# Fitting a nanobody to a bacterial ferredoxin

The surface this nanobody covers on a bacterial ferredoxin is a patchwork of loops, strands and helices. It includes a basic patch, a largely hydrophobic stretch and a group of acidic side chains.

The target sequence: MRLYADDSKCSGCRACLVACSLHLFGENNPKKAALAIVPHFPAPGTFEVQVCTQCGDCTEVCPVDAIHQNEKGAYYVDPDECTLCMACVDECPESVIFTRPDVDYVWECDACGDCVDVCGPGALWIAEREEV

The starting nanobody: QVQLQESGGGLVQAGGSLRLSCTYSGQIHHIFAFGWFRQAPGKERETVATIQRRRDSTQYADAVKGRFTISRDNAKDTVYLEMNSLKPEDTAVYYCASTDDYYYYYEYDNWGQGTQVTVSS

Every structure here is modelled, and every outcome is a prediction drawn from those structures rather than a measurement. Numbering runs sequentially along each chain, not by an antibody scheme, and residues belong to the binder unless identified as the target's. Each mutant is built on and compared with the current lead, initially the starting nanobody.

## CDR2 and the acidic helix

What does R54Y do in CDR2? Predicted binding is about the same, so arginine stays. Tyrosine replaces a salt bridge to the target's D90 with a hydrogen bond and keeps the backbone bond to target S95, apparently an even trade.

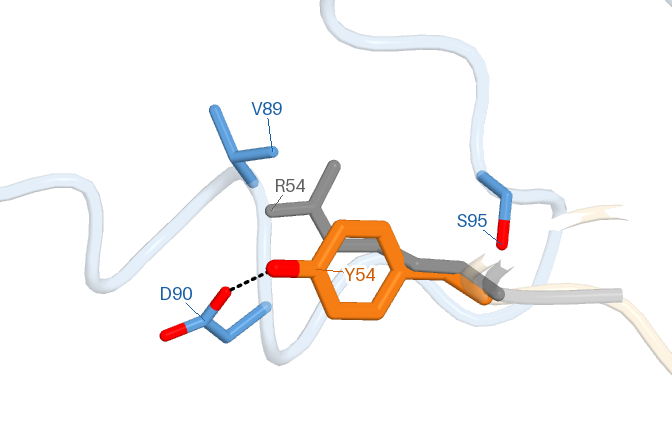
R54Y beside target V89, D90 and S95, with the old side chain gray, the new one orange and target residues blue. In every panel, a dashed line is a polar contact in that particular model; some don't hold up in repeat predictions, and the text doesn't count them.

## CDR3 and the basic patch

How do Y103V and Y105E fare together? They bring a predicted gain and become the current lead. Y105 had no steady contact, whereas glutamate forms a salt bridge with the target's R14 and touches its P39. Valine gives up tyrosine's packing against target R14 and L17, but keeps the backbone bond to that arginine and still meets target P30 and K31. Charge pairing plausibly helps, though this mutant cannot divide the credit.

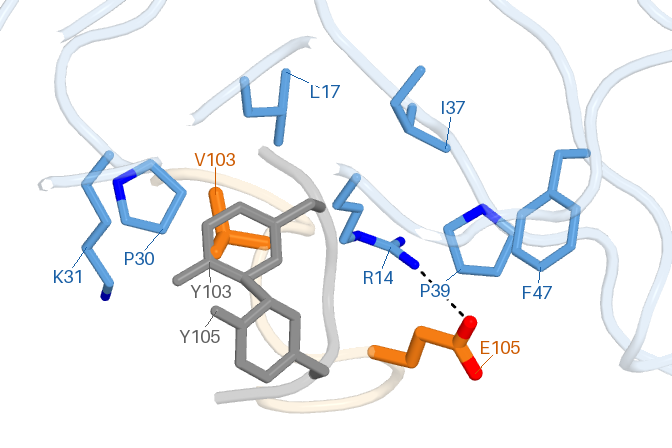
Y103V and Y105E among target residues including R14, L17, P30, K31 and P39.

What about V103W? It is predicted to bind worse, and valine stays. Tryptophan adds contact with the target's R14 and L17, but Y102 and E105 lose their polar links to that arginine. The bulky ring seems to disturb its neighbours.

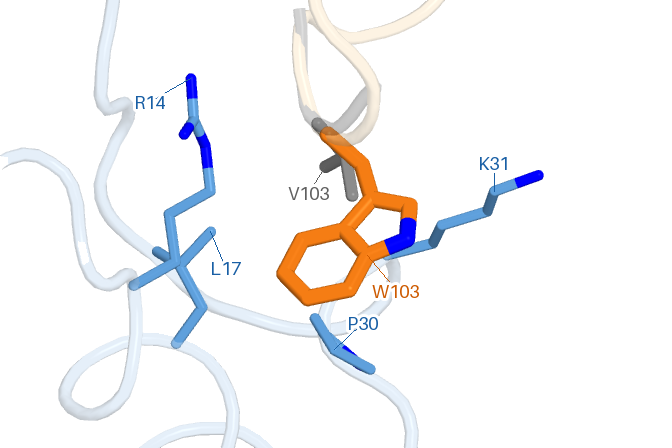
V103W with target R14, L17, P30 and K31.

## CDR1 and CDR2

What happens with H30L and R55K? The pair outperforms the current lead in silico and is carried forward. Leucine exchanges a hydrogen bond to the target's T99 for nonpolar contact. Lysine preserves the salt bridges to target E48 and E94, while nearby R54 moves its bridge from target D90 to E91. These contacts do not reveal which edit helps.

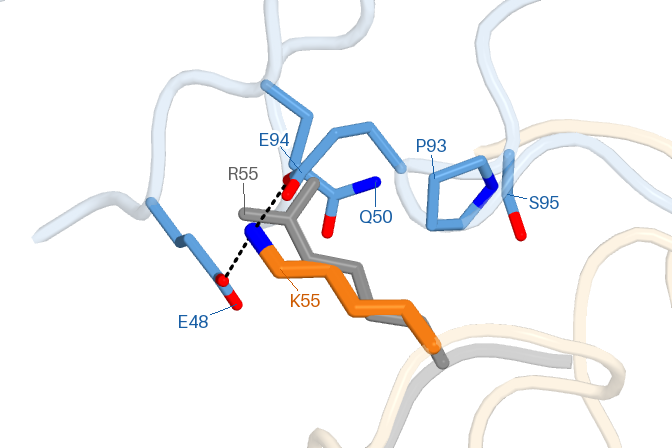
R55K with target E48, Q50, P93, E94 and S95.

## Aromatic and charged contacts in CDR3 and CDR1

Does Y106E change anything? Predicted binding holds roughly level, and the edit is not kept. Tyrosine lies against the target's P39 and F41 and bonds to the nearby backbone, while glutamate finds no lasting partner. Those contacts appear dispensable.

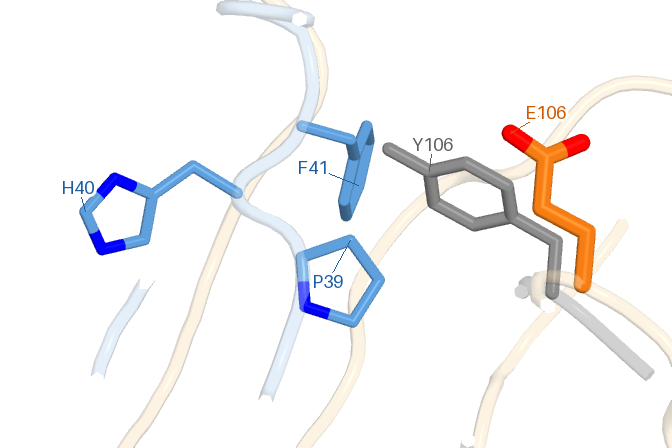
Y106E with target P39, H40 and F41.

How does H29K combine with Y102W? The result is a large predicted loss, and both are dropped. Lysine gains a salt bridge to the target's D90, but R54 loses its own to target E91. Tryptophan still touches target V38 and P39, yet the backbone bond to target R14 goes, as does F32's contact with target A36. Either edit could be responsible.

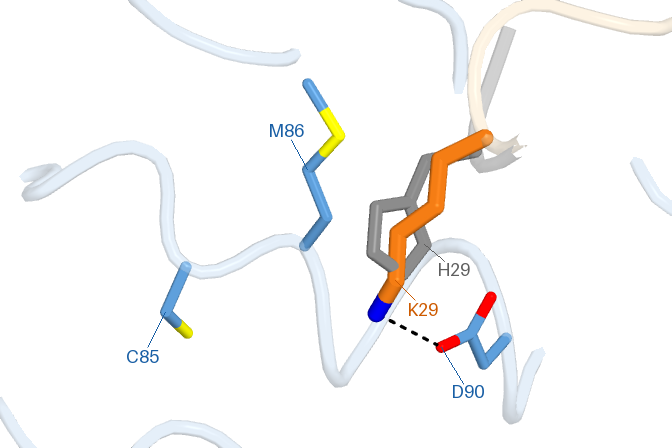
H29K with target C85, M86 and D90.

What if E105Q removes a charge while keeping the shape? The mutant underperforms in silico, so glutamate stays. Glutamine touches the target's V38 but cannot form the salt bridge to its R14, and D101 also loses its bridge to target K31. This suggests the negative charge itself matters.

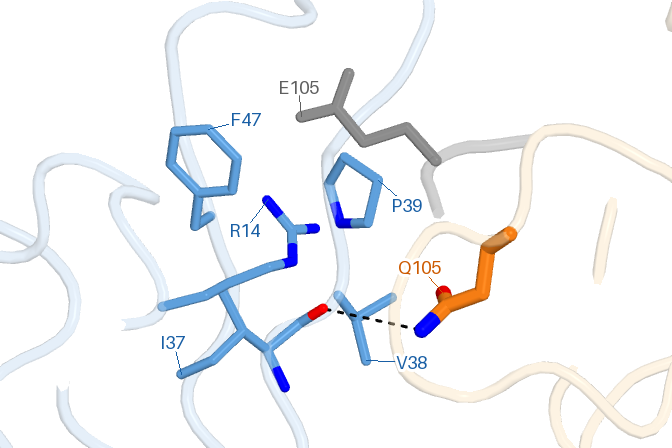
E105Q with target R14, I37, V38, P39 and F47.

And if Y102G removes a side chain? Binding is predicted to be worse, and tyrosine is retained. Glycine makes a backbone hydrogen bond with the target's I37, but gives up the one to its R14 and the contacts with its V38 and P39. The ring probably earns its place by covering those hydrophobic residues.

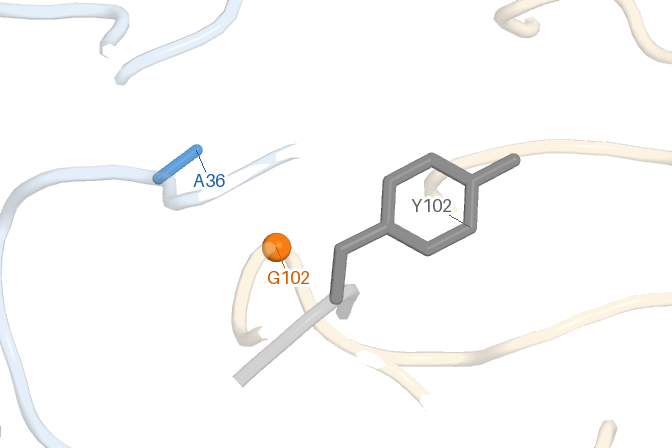
Y102G near target A36, with the old binder laid onto the new pose.

What comes of pairing R54Y with V103I? A predicted loss leaves the current lead in place. Tyrosine forfeits the salt bridge to target E91, and isoleucine reaches further onto target R14 and L17 as Y104 loses contact with target K31. R54Y was neutral earlier, which casts suspicion on isoleucine, although that was in a different background.

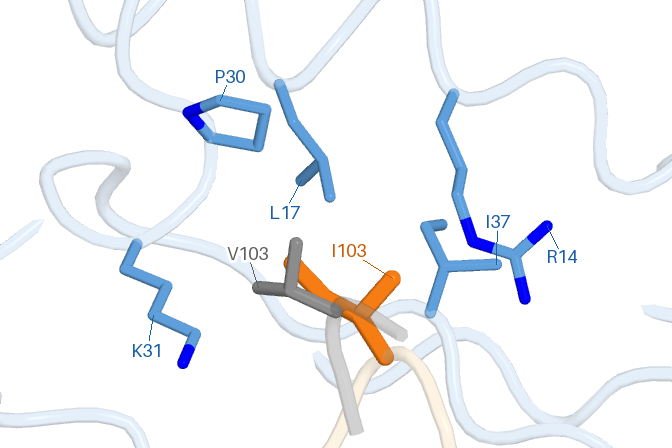
V103I with target R14, L17, P30, K31 and I37.

How about Y102N with Y106F? This mutant is predicted to bind worse and is set aside. Asparagine leaves the target's R14, V38 and P39 for its L35, A36, I37 and F98. Phenylalanine lacks a hydroxyl and loses the bonds to the target backbone. Since Y106E was tolerated and Y102G was not, position 102 is the likelier cause.

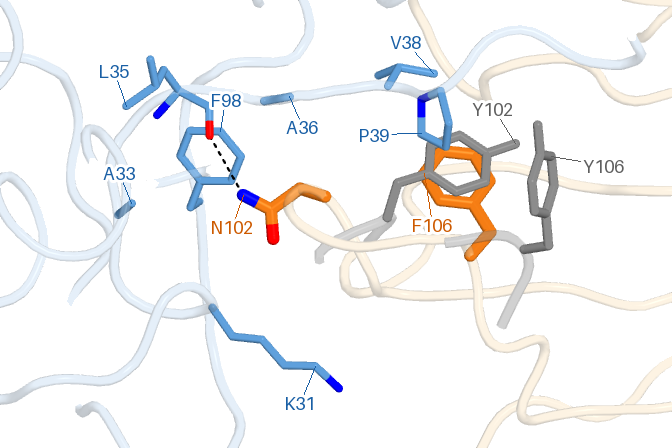
Y102N and Y106F among target residues including L35, A36, V38, P39 and F98.

What does D101W do? It gives a predicted loss, so aspartate remains. Tryptophan rests against the target's P30 and K31, but the salt bridge to that lysine disappears, along with Y102's backbone bond to target R14. Extra surface seems a poor substitute for complementary charge here.

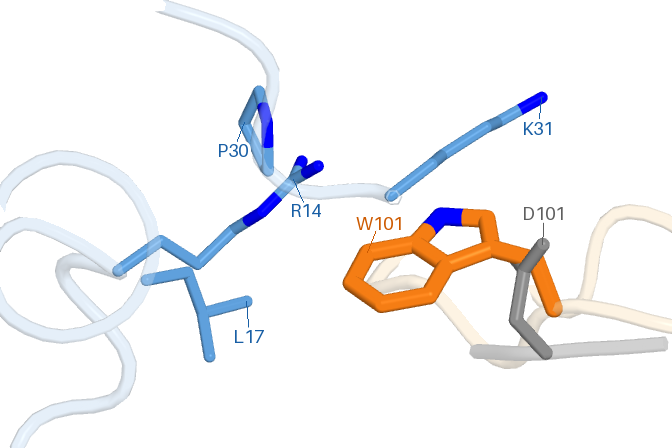
D101W with target R14, L17, P30 and K31.

## The polar contacts of CDR2 and CDR3

Where do S57N and E105I take the design? Together they underperform in silico, and neither is kept. Asparagine maintains serine's hydrogen bond to the target's E48, whereas isoleucine loses hold of its R14 and P39. The missing salt bridge is the simplest explanation, consistent with E105Q.

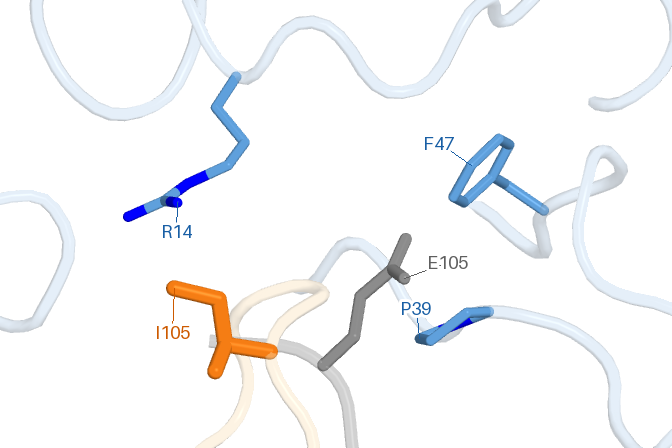
E105I with target R14, P39 and F47.

What is the effect of R53H? It is predicted to bind better and becomes the current lead. Arginine had a salt bridge to the target's D90, and histidine makes no stable target contact. However, R54 now leaves target E91, bridges to target D90 and touches target V89. The adjacent arginines may have been competing for the same acid.

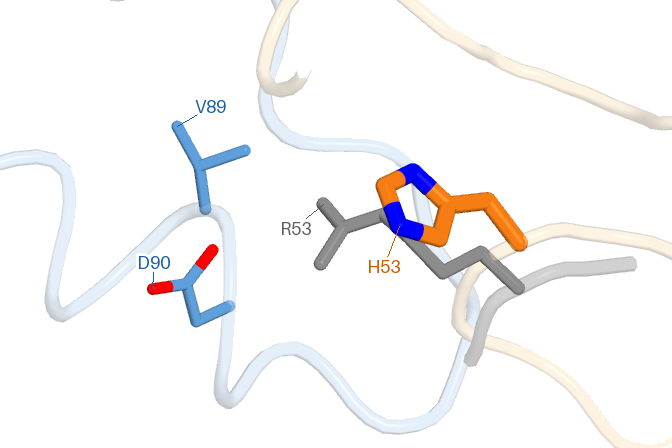
R53H with target V89 and D90.

What if E105K reverses a charge? The predicted loss is large, and glutamate stays. Lysine has no steady partner, and the links from positions 105 and 102 to target R14 vanish, as does D101's bridge to target K31. Repulsion from the basic patch would explain why this costs more than neutral glutamine did.

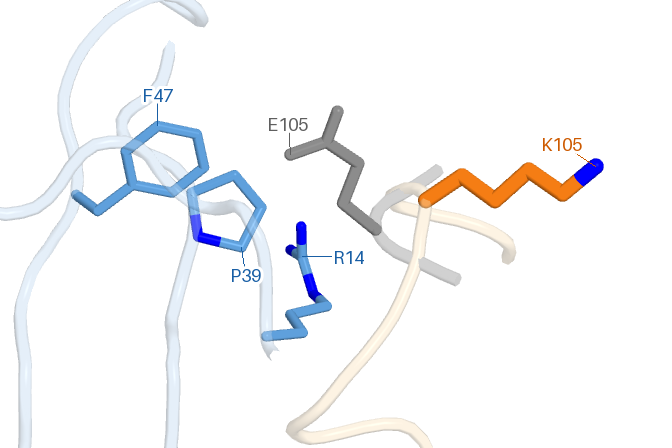
E105K with target R14, P39 and F47.

## Against the target's loops

How do L30Y and Q59L perform? They are predicted to bind worse and are discarded. Tyrosine meets the same target residues as L30: T99, R100 and P101. Leucine at 59 stays against target H40 and F41 but cannot make glutamine's hydrogen bonds to the backbone of target P39 and F41. That is a plausible cost, though neither edit is tested alone.

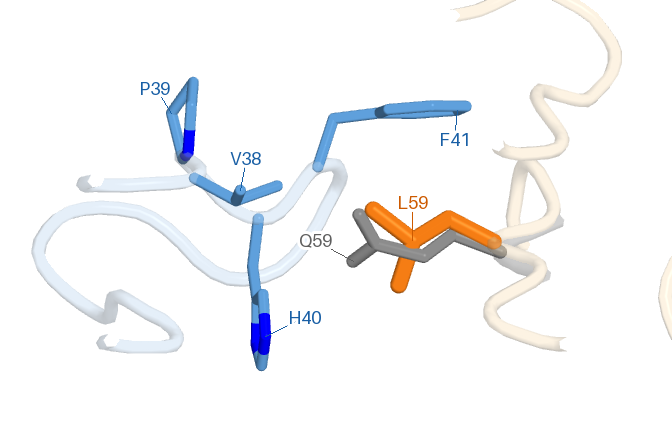
Q59L with target V38, P39, H40 and F41.

What happens when V103Y restores the starting residue? The mutant underperforms in silico, so valine is kept. Tyrosine adds packing against the target's R14, but Y104 loses touch with target K31, as it did in the mutants carrying tryptophan or isoleucine at 103. A compact side chain seems to let the loop sit better.

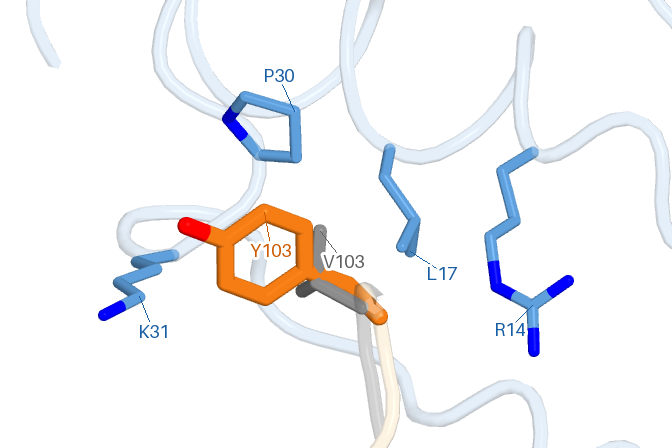
V103Y with target R14, L17, P30 and K31.

## The whole interface

The best design carries H30L, R53H, R55K, Y103V and Y105E, and is predicted to bind far better than the start.

Its sequence: QVQLQESGGGLVQAGGSLRLSCTYSGQIHLIFAFGWFRQAPGKERETVATIQHRKDSTQYADAVKGRFTISRDNAKDTVYLEMNSLKPEDTAVYYCASTDDYVYEYEYDNWGQGTQVTVSS

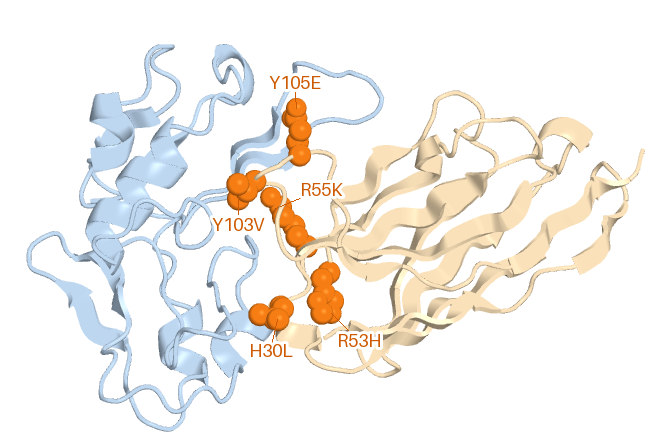
The final complex, with the target pale blue, the binder pale orange and side chains that differ from the start as orange spheres.

At the basic patch, the predictions favor acids in CDR3: D101 facing the target's K31, and E105 facing its R14. Between them, they favor tyrosine at 102, covering target V38 and P39, and a compact valine at 103.

In CDR2, the favored design sets positive side chains at 54 and 55 against target D90, E48 and E94, with histidine preferred to arginine at 53. It keeps a hydrogen-bonding glutamine at 59 and, in CDR1, histidine at 29 and leucine at 30, though the evidence for these comes from paired edits.

The predictions argue against removing either CDR3 acid, enlarging position 103 or stripping the ring from 102, and especially against a positive charge at 105.